# A nanobody against a polymer-forming cytoskeletal protein

The target is a polymer-forming cytoskeletal protein from Alphaproteobacteria.

Target sequence: MSEITYISKEVSVEGVLEADDLKVVVAGSFSGNINANEVILEEGSRFDGEVDARIIVIEGELKGKVKSYQLKVSETARVDGELQTNSIEVASGAEIAGSISRVS

Starting nanobody, numbered sequentially along the chain: QVQLQESGGGLVQAGDSLRLSCAASGRTLSDYNMGWFRQAPGKEREFVAASFGATAYADSVKGRFTISRNNAKNTVYLQMNSLKPEDTAVYYCVAGDKRRSITLTDENDYYYWGQGTQVTVSS

In silico complex, binder last:
Amino acid sequence: MSEITYISKEVSVEGVLEADDLKVVVAGSFSGNINANEVILEEGSRFDGEVDARIIVIEGELKGKVKSYQLKVSETARVDGELQTNSIEVASGAEIAGSISRVS
Amino acid sequence: QVQLQESGGGLVQAGDSLRLSCAASGRTLSDYNMGWFRQAPGKEREFVAASFGATAYADSVKGRFTISRNNAKNTVYLQMNSLKPEDTAVYYCVAGDKRRSITLTDENDYYYWGQGTQVTVSS
């Protein structure tokens, strides 16, 4: 059973979201921690904190830490922080400040 | 089945505070994702706040409104500070099952609704 948590534009969430085997889509703002199977930070979103998921796609703004197996940083993304991942794809136009390291 | 009863609404002036309460009966609040929606005259219902492990707020109320629970009293609160005329609406307490998936702003994910309490903010 595939299930999705969707955080709409014009919504702000604070706290810890534990969604270990689910997909989380953030179109609005999130401050805190997300643990999930897949996280998508949509264009226009703002995330501040730590996201830990198998697959992470960043199209919006992220400040903080990322831990993933696969990371895709889209052309619209603006990232400031630590990115720990096994594989990374960075589109032309993406802005990244901080560090990228391999998770073994 | 849970029954929800809001209280605490009223007429206030801009800049004032109000605290809404939502008493639940029939079931314990710990079984539900809880929230608040509101509906202004001539407008669609809109999401205000939710408590679902984390807390969520519409951007229009962030920093001014706070959702909280008291599980011992089986009650959810909405503290509303720095009220504006735009906050004038009927406020509904809502409850939805703690399912693994939810769209927080979708009124259809909340099965149980109170009757609503009127908040009127004059300039």

All structures and effects on binding described here are computed predictions, not measurements.

## CDR2 and its neighbouring loops

The first mutant changes T to F at position 55, in the binder's CDR2, where the threonine makes a backbone hydrogen bond with target E14. The predicted effect is positive, and the mutant becomes the template, the design on which further edits are made. F55 keeps the same bond, so the contacts do not explain the gain.

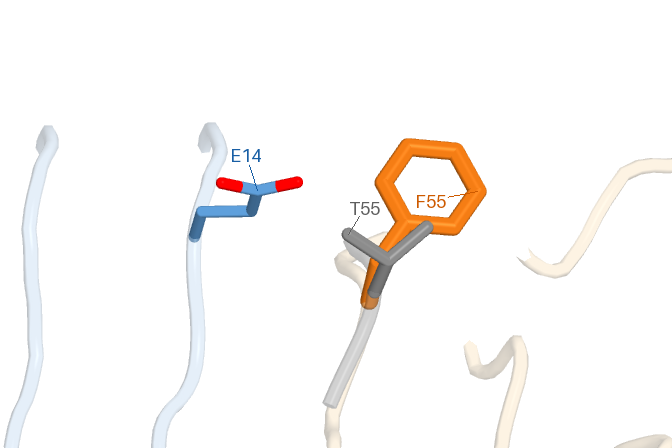
T to F at position 55 beside target E14, with the old side chain gray, the new one orange and the target blue. Only one of the repeated predictions is pictured each time, with dashes for its possible hydrogen bonds; some don't hold up in repeat predictions, and the text doesn't count them.

The next mutant combines A to S at position 54 in CDR2 with R to F at position 100 and L to M at position 104 in CDR3. A54 grazes target V13, E14 and V16, while R100 brushes target E3 and L104 target Y6. The predicted effect is strongly negative. The binder cannot be placed reliably on the target, and no single edit can be blamed.

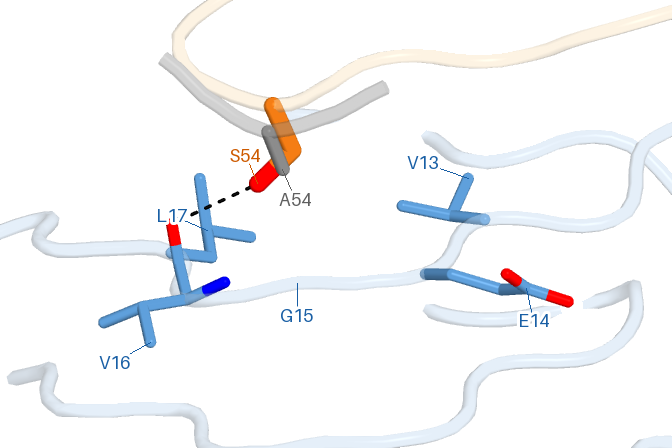
A to S at position 54, with target residues V13 to L17.

Another mutant carries G to L at position 53, F to A at position 55 and I to L at position 102. G53 lies just within reach of target V16, F55 pairs its backbone with target E14, and I102 does so with target I4 and Y6. Together the edits have a large negative predicted effect. No dependable complex emerges to show why.

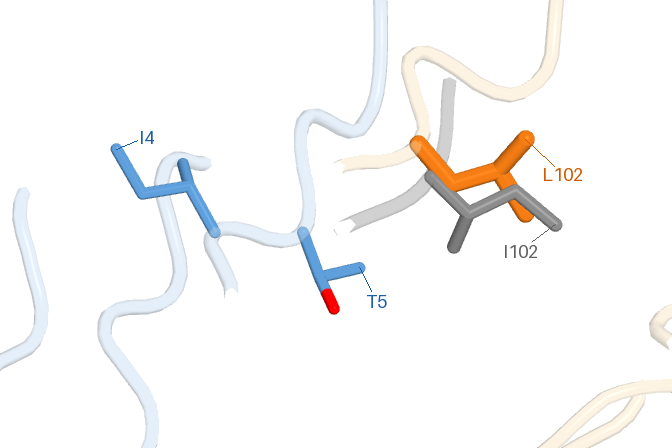
I to L at position 102, near target I4 and T5.

A to I at position 54 is made alone, replacing the methyl group that skims target V13, E14 and V16. Its predicted effect is sharply negative, and the binder's placement becomes uncertain. A branched side chain probably needs more room than this spot beside the target strand allows.

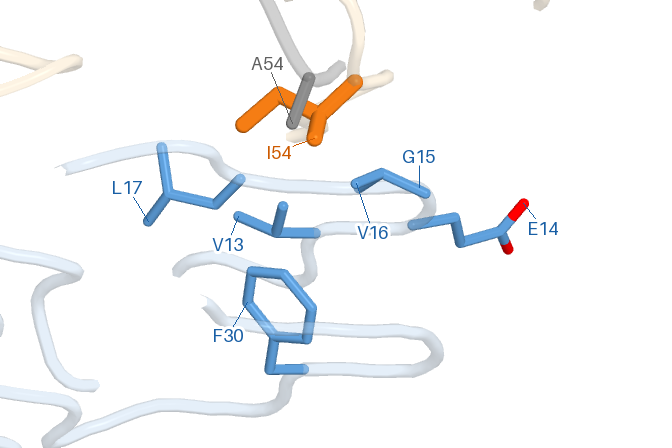
A to I at position 54, with target V13 to L17 and F30.

In CDR1, N to D at position 33 alters a residue with no lasting target contact. The predicted effect is neutral, and the edit is not kept. D33 makes no steady contact either, which may be why the added charge matters little.

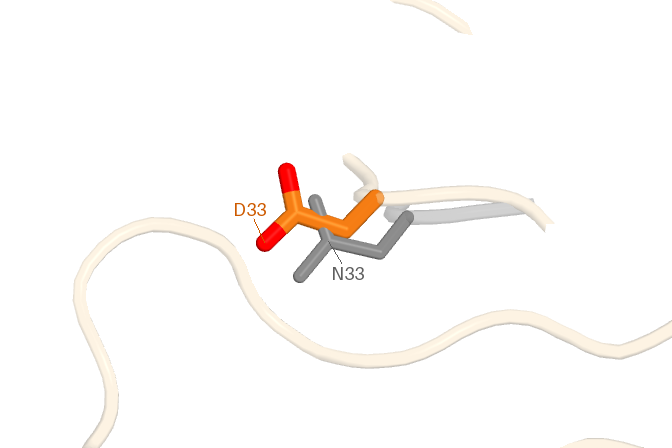
N to D at position 33, with no target residue close enough to draw.

## CDR3 and the target's N-terminal strand

Within CDR3, S to P at position 101 comes with L to T at position 104 and T to S at position 105. S101 hydrogen-bonds to target E3 and the backbone of target I4, L104 only brushes target Y6, and T105 hydrogen-bonds to target S8. The predicted effect is positive, and all three edits join F55 in the template.

P101 lies against target S2 through T5. T104 pairs its backbone with target Y6, rests on target I7 and hydrogen-bonds to target S8, which S105 also engages. Binder I102 loses its backbone bond to target I4. Proline may steady the loop while small hydroxyl side chains suit the polar spot at target S8, but the contributions cannot be separated.

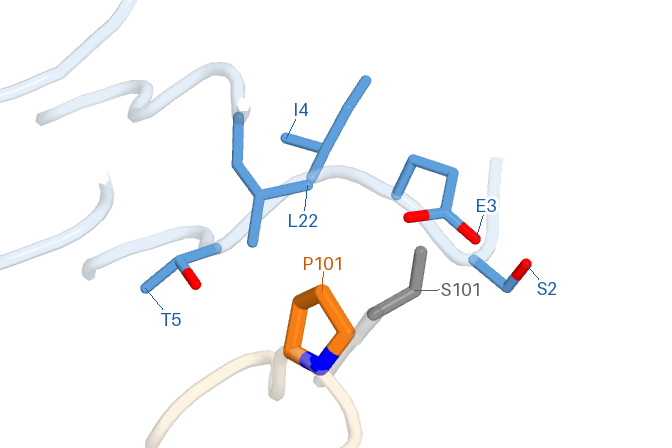
S to P at position 101, with target S2 to T5 and L22.

The following mutant has F to W at position 52, Y to I at position 57 and P to I at position 101. In the template, F52 covers target V13 and L17, Y57 pairs with the backbone of target S12, and P101 lies along target S2 through T5. A strongly negative effect is predicted. W52 and I57 keep their predecessors' contacts, but I101 scarcely reaches the target and binder T104 leaves target I7. A loosened CDR3 is one possible cause.

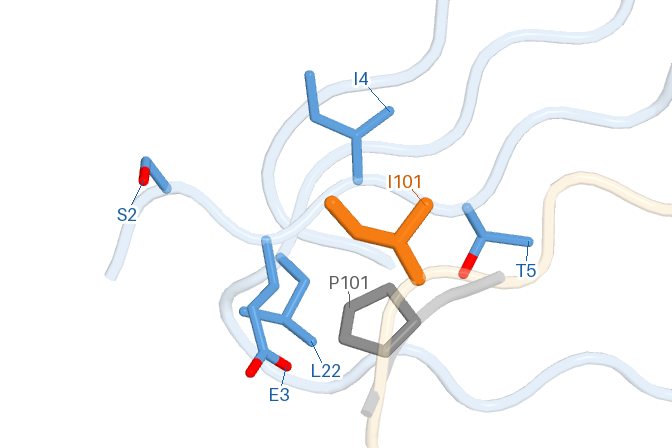
P to I at position 101, beside target S2 to T5 and L22.

## Along the target's edge from E10 to L17

D to G at position 59 removes a CDR2 side chain that leans on target E10 and hydrogen-bonds to target S12. The predicted effect is negative. G59 retains only the backbone bond to target E10, and binder P101 and T104 also shed contacts. The aspartate seems to help anchor this end of CDR2, and glycine's flexibility may add to the cost.

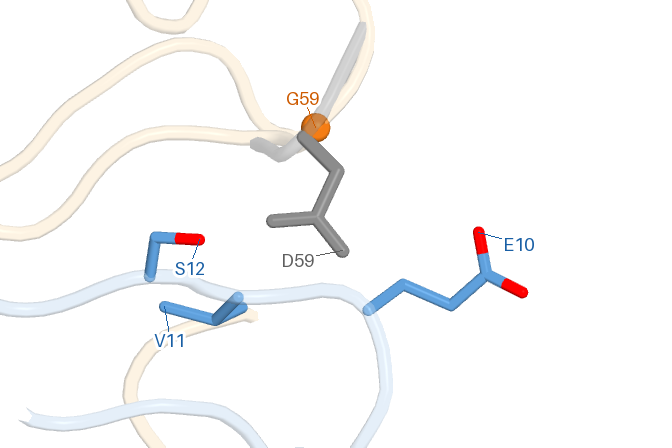
D to G at position 59, with target E10, V11 and S12.

F to P at position 55 replaces the residue whose backbone pairs with target E14. Here the predicted effect is large and negative. P55 loses the bond and only grazes target S12 through E14. Proline has no amide hydrogen and restricts the backbone, so it probably interrupts the pairing of the strands.

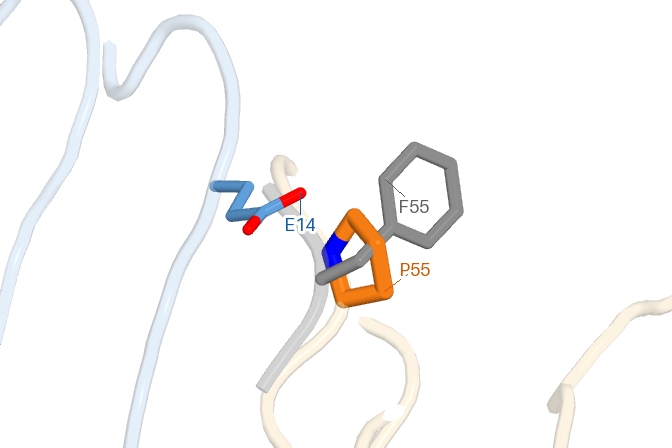
F to P at position 55, opposite target E14.

G to I at position 53, A to E at position 56 and P to Y at position 101 are made together. G53 lightly touches target V16, A56 skims target V11 through V13, and P101 sits against target S2 through T5. The predicted effect is strongly negative, with no trustworthy arrangement of the two proteins. Every edit adds bulk, so crowding at any of these sites is plausible.

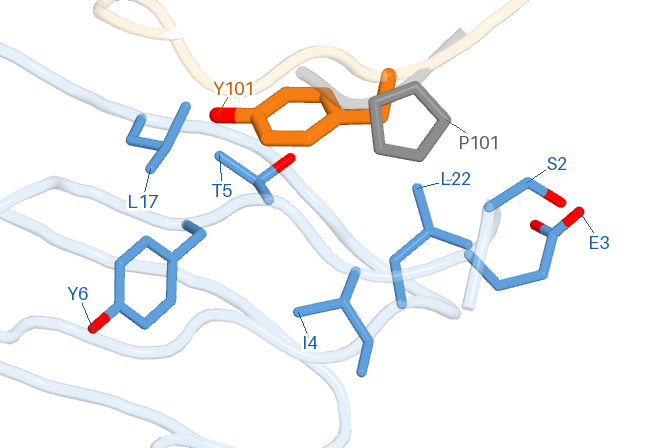
P to Y at position 101, laid onto the template's pose, with target S2 to Y6, L17 and L22.

Away from this edge, L to I at position 29 changes a CDR1 residue that has no steady hold on the target. The prediction is essentially unchanged, and the template stays. I29 likewise finds no regular partner, as might be expected of a conservative swap outside the interface.

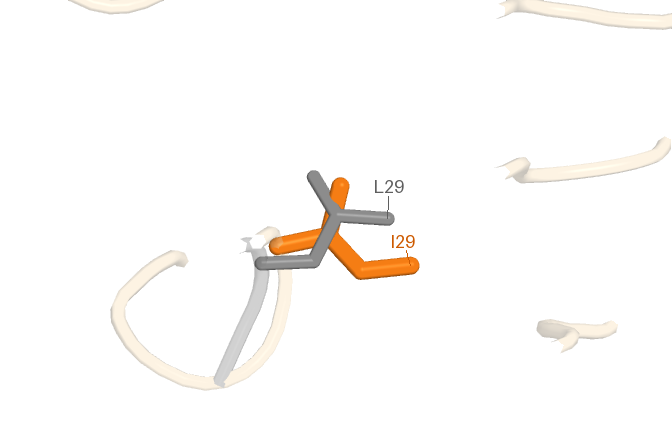
L to I at position 29, with no target residue near enough to show.

The next mutant joins F to Y at position 55, D to K at position 59 and T to M at position 104. F55 pairs with target E14, D59 engages target E10 and S12, and T104 holds target Y6 through S8. Their combined predicted effect is negative. Y55 keeps its bond, and K59 trades target S12 for hydrogen bonds to target S29 and the backbone of target K9. M104 merely brushes target T5 and Y6. The new bonds apparently fail to offset the losses, though no edit is isolated.

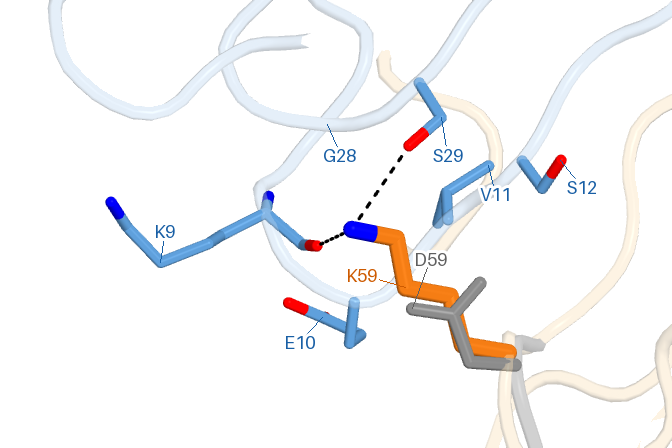
D to K at position 59, with target K9 to S12, G28 and S29.

A to T at position 54 enlarges a residue that, in this template, sits against target G15. The effect is predicted to be strongly negative. T54 rests on target V13 instead, while binder F52 moves from target V13 to target I7. Even modest branching seems enough to disturb the neighbouring hydrophobic packing.

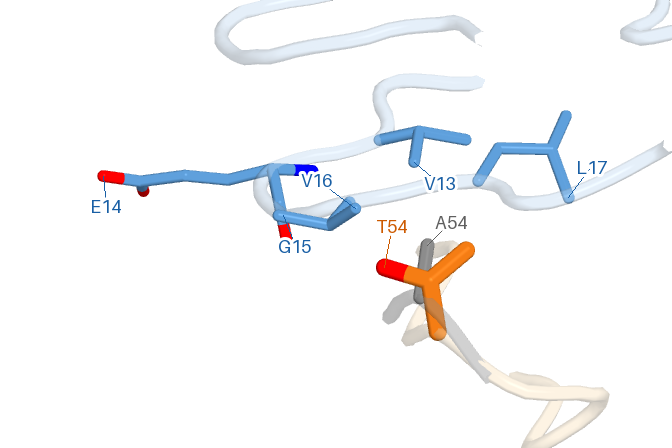
A to T at position 54, alongside target V13 to L17.

## Where CDR2 and CDR3 share the target's surface

F to T at position 55 is combined with I to L at position 102 and T to L at position 103. F55 and I102 make backbone bonds with target E14 and Y6 respectively, and T103 lies against target Y6. The predicted effect is heavily negative. L102 now meets target T5 and L22, L103 takes over target V13 and L17 from binder F52, and S105 replaces T104 as backbone partner of target Y6. This suggests that CDR3 slips out of register, perhaps drawn by a leucine toward the hydrophobic patch.

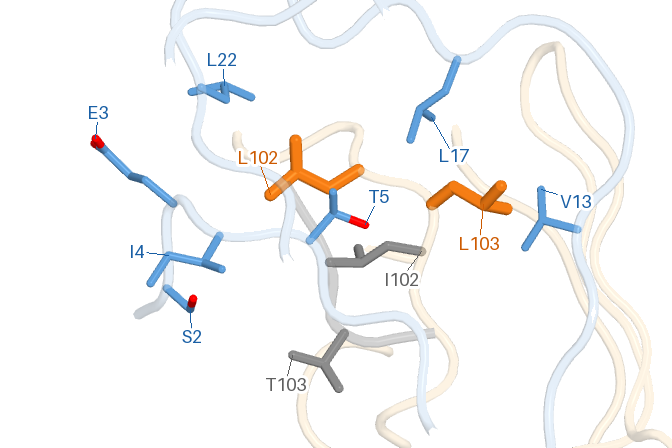
I to L at position 102 and T to L at position 103, with the old binder laid onto the new pose near target T5, V13, L17 and L22.

A to F at position 54 puts an aromatic ring where alanine meets target G15. A large negative effect is predicted, and no reliable binding geometry is found. As with isoleucine and threonine, lack of space is the likely reason.

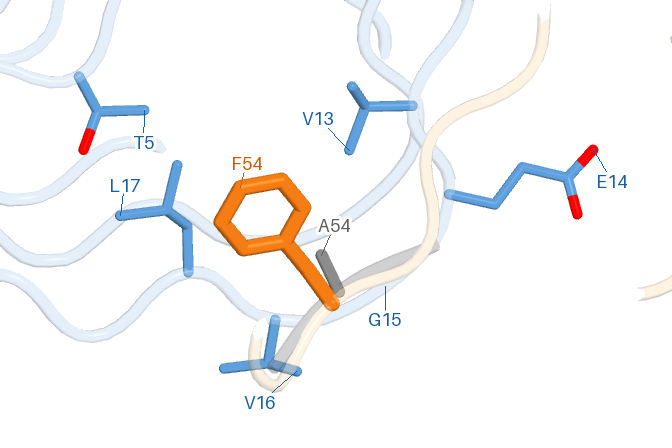
A to F at position 54, with target T5 and V13 to L17.

A to L at position 56 extends a CDR2 side chain in faint contact with target V11, S12 and V13. The predicted effect is strongly negative, leaving the complex ill-defined. Light contact need not mean spare room: this alanine probably faces a space too shallow for leucine.

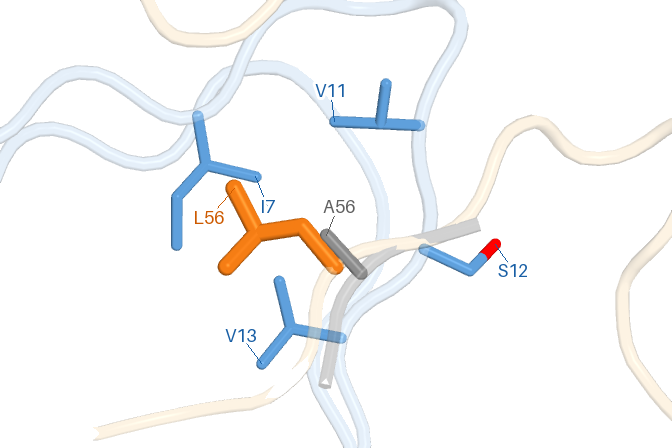
A to L at position 56, with target I7 and V11 to V13.

Y to W at position 57 enlarges the ring on the residue that pairs with the backbone of target S12. The predicted effect is negative. W57 keeps that bond and adds packing against target S12 and E14, so the contacts offer no explanation for the decline.

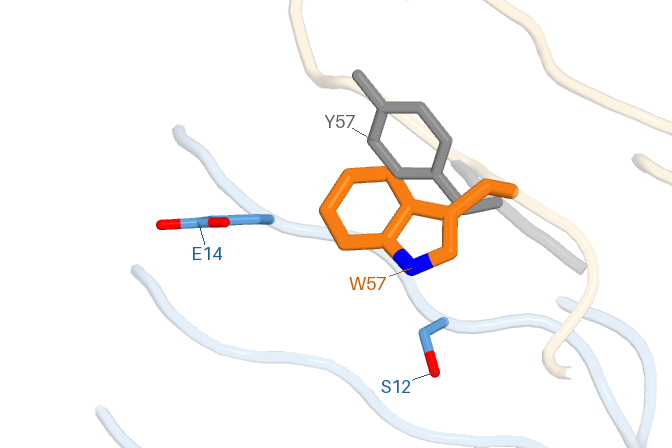
Y to W at position 57, beside target S12 and E14.

L to I at position 29 returns alongside I to P at position 102 and T to S at position 103. L29 has no steady contact, I102 bonds to the backbone of target Y6, and T103 rests on that same tyrosine. The predicted effect is positive, and the template takes all three edits.

P102 only grazes target T5, but S103 both lies against target Y6 and hydrogen-bonds to its backbone. Binder P101 gives up packing on target E3 and I4 and gains a hydrogen bond to target T5. R100 reaches target L22 and D59 target V11, while F52 leaves target V13. Since the edit at 29 is neutral alone, the gain probably comes from a reshaped CDR3.

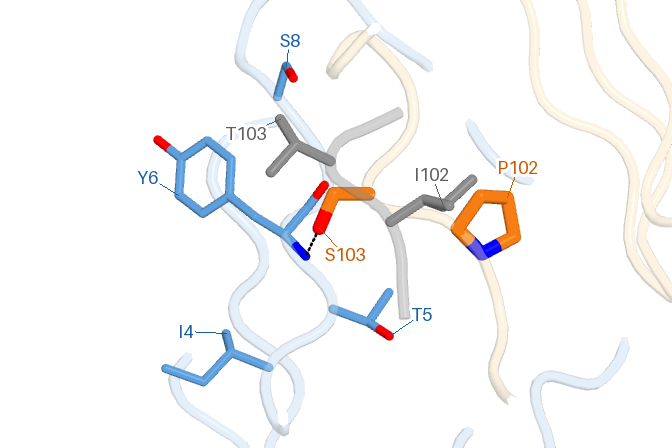
T to S at position 103 and I to P at position 102, with target I4, T5, Y6 and S8.

A to M at position 54, F to L at position 55 and S to K at position 103 replace residues that engage target G15, E14 and Y6 respectively. For this mutant the predicted effect is strongly negative. M54 spreads over target V13, G15, V16, L17 and F30, and L55 keeps the backbone bond. K103 loses the hydrogen bond to target Y6, and binder R100 leaves target L22. Bulk at 54 and a disturbed CDR3 may both contribute.

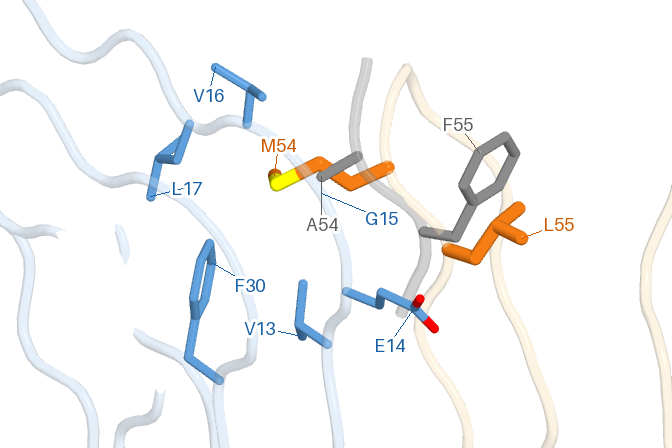
A to M at position 54 and F to L at position 55, with target V13 to L17 and F30.

## The interface as a whole

The best design differs from the start by I29, F55, P101, P102, S103, T104 and S105. Their joint predicted effect is strongly positive, and the interface is modelled with confidence.

Final sequence: QVQLQESGGGLVQAGDSLRLSCAASGRTISDYNMGWFRQAPGKEREFVAASFGAFAYADSVKGRFTISRNNAKNTVYLQMNSLKPEDTAVYYCVAGDKRRPPSTSDENDYYYWGQGTQVTVSS

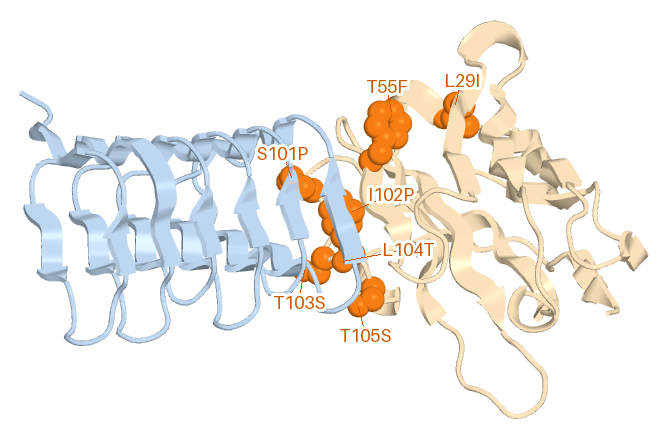
The final complex, with the target pale blue, the binder pale orange and the side chains that differ from the start as orange spheres.

The predictions favor a binder that pairs its backbone with two stretches of the target. In CDR2, positions 55, 57 and 59 bond to target E14, S12 and E10. Phenylalanine is preferred to threonine at 55, tyrosine to tryptophan at 57, and aspartate, which also reaches target S12, to glycine at 59. Alanine suits 54 and 56, while binder F47 and F52 supply hydrophobic cover for target V11 and L17.

In CDR3, the favored combination is proline at 101 and 102 followed by small hydroxyl side chains at 103 to 105, laid along target T5 through S8, with R99 and R100 meeting the target's N-terminus. The conservative CDR1 edits make little difference alone.

The predictions argue against larger side chains at 54 or 56 and against proline at 55. Bulk at 53, 101, 103 or 104 also looks unfavorable, although that evidence comes only from combined edits. Extra contacts do not by themselves improve predicted binding, which seems to depend more on side chains that let both loops lie close to the target's strands.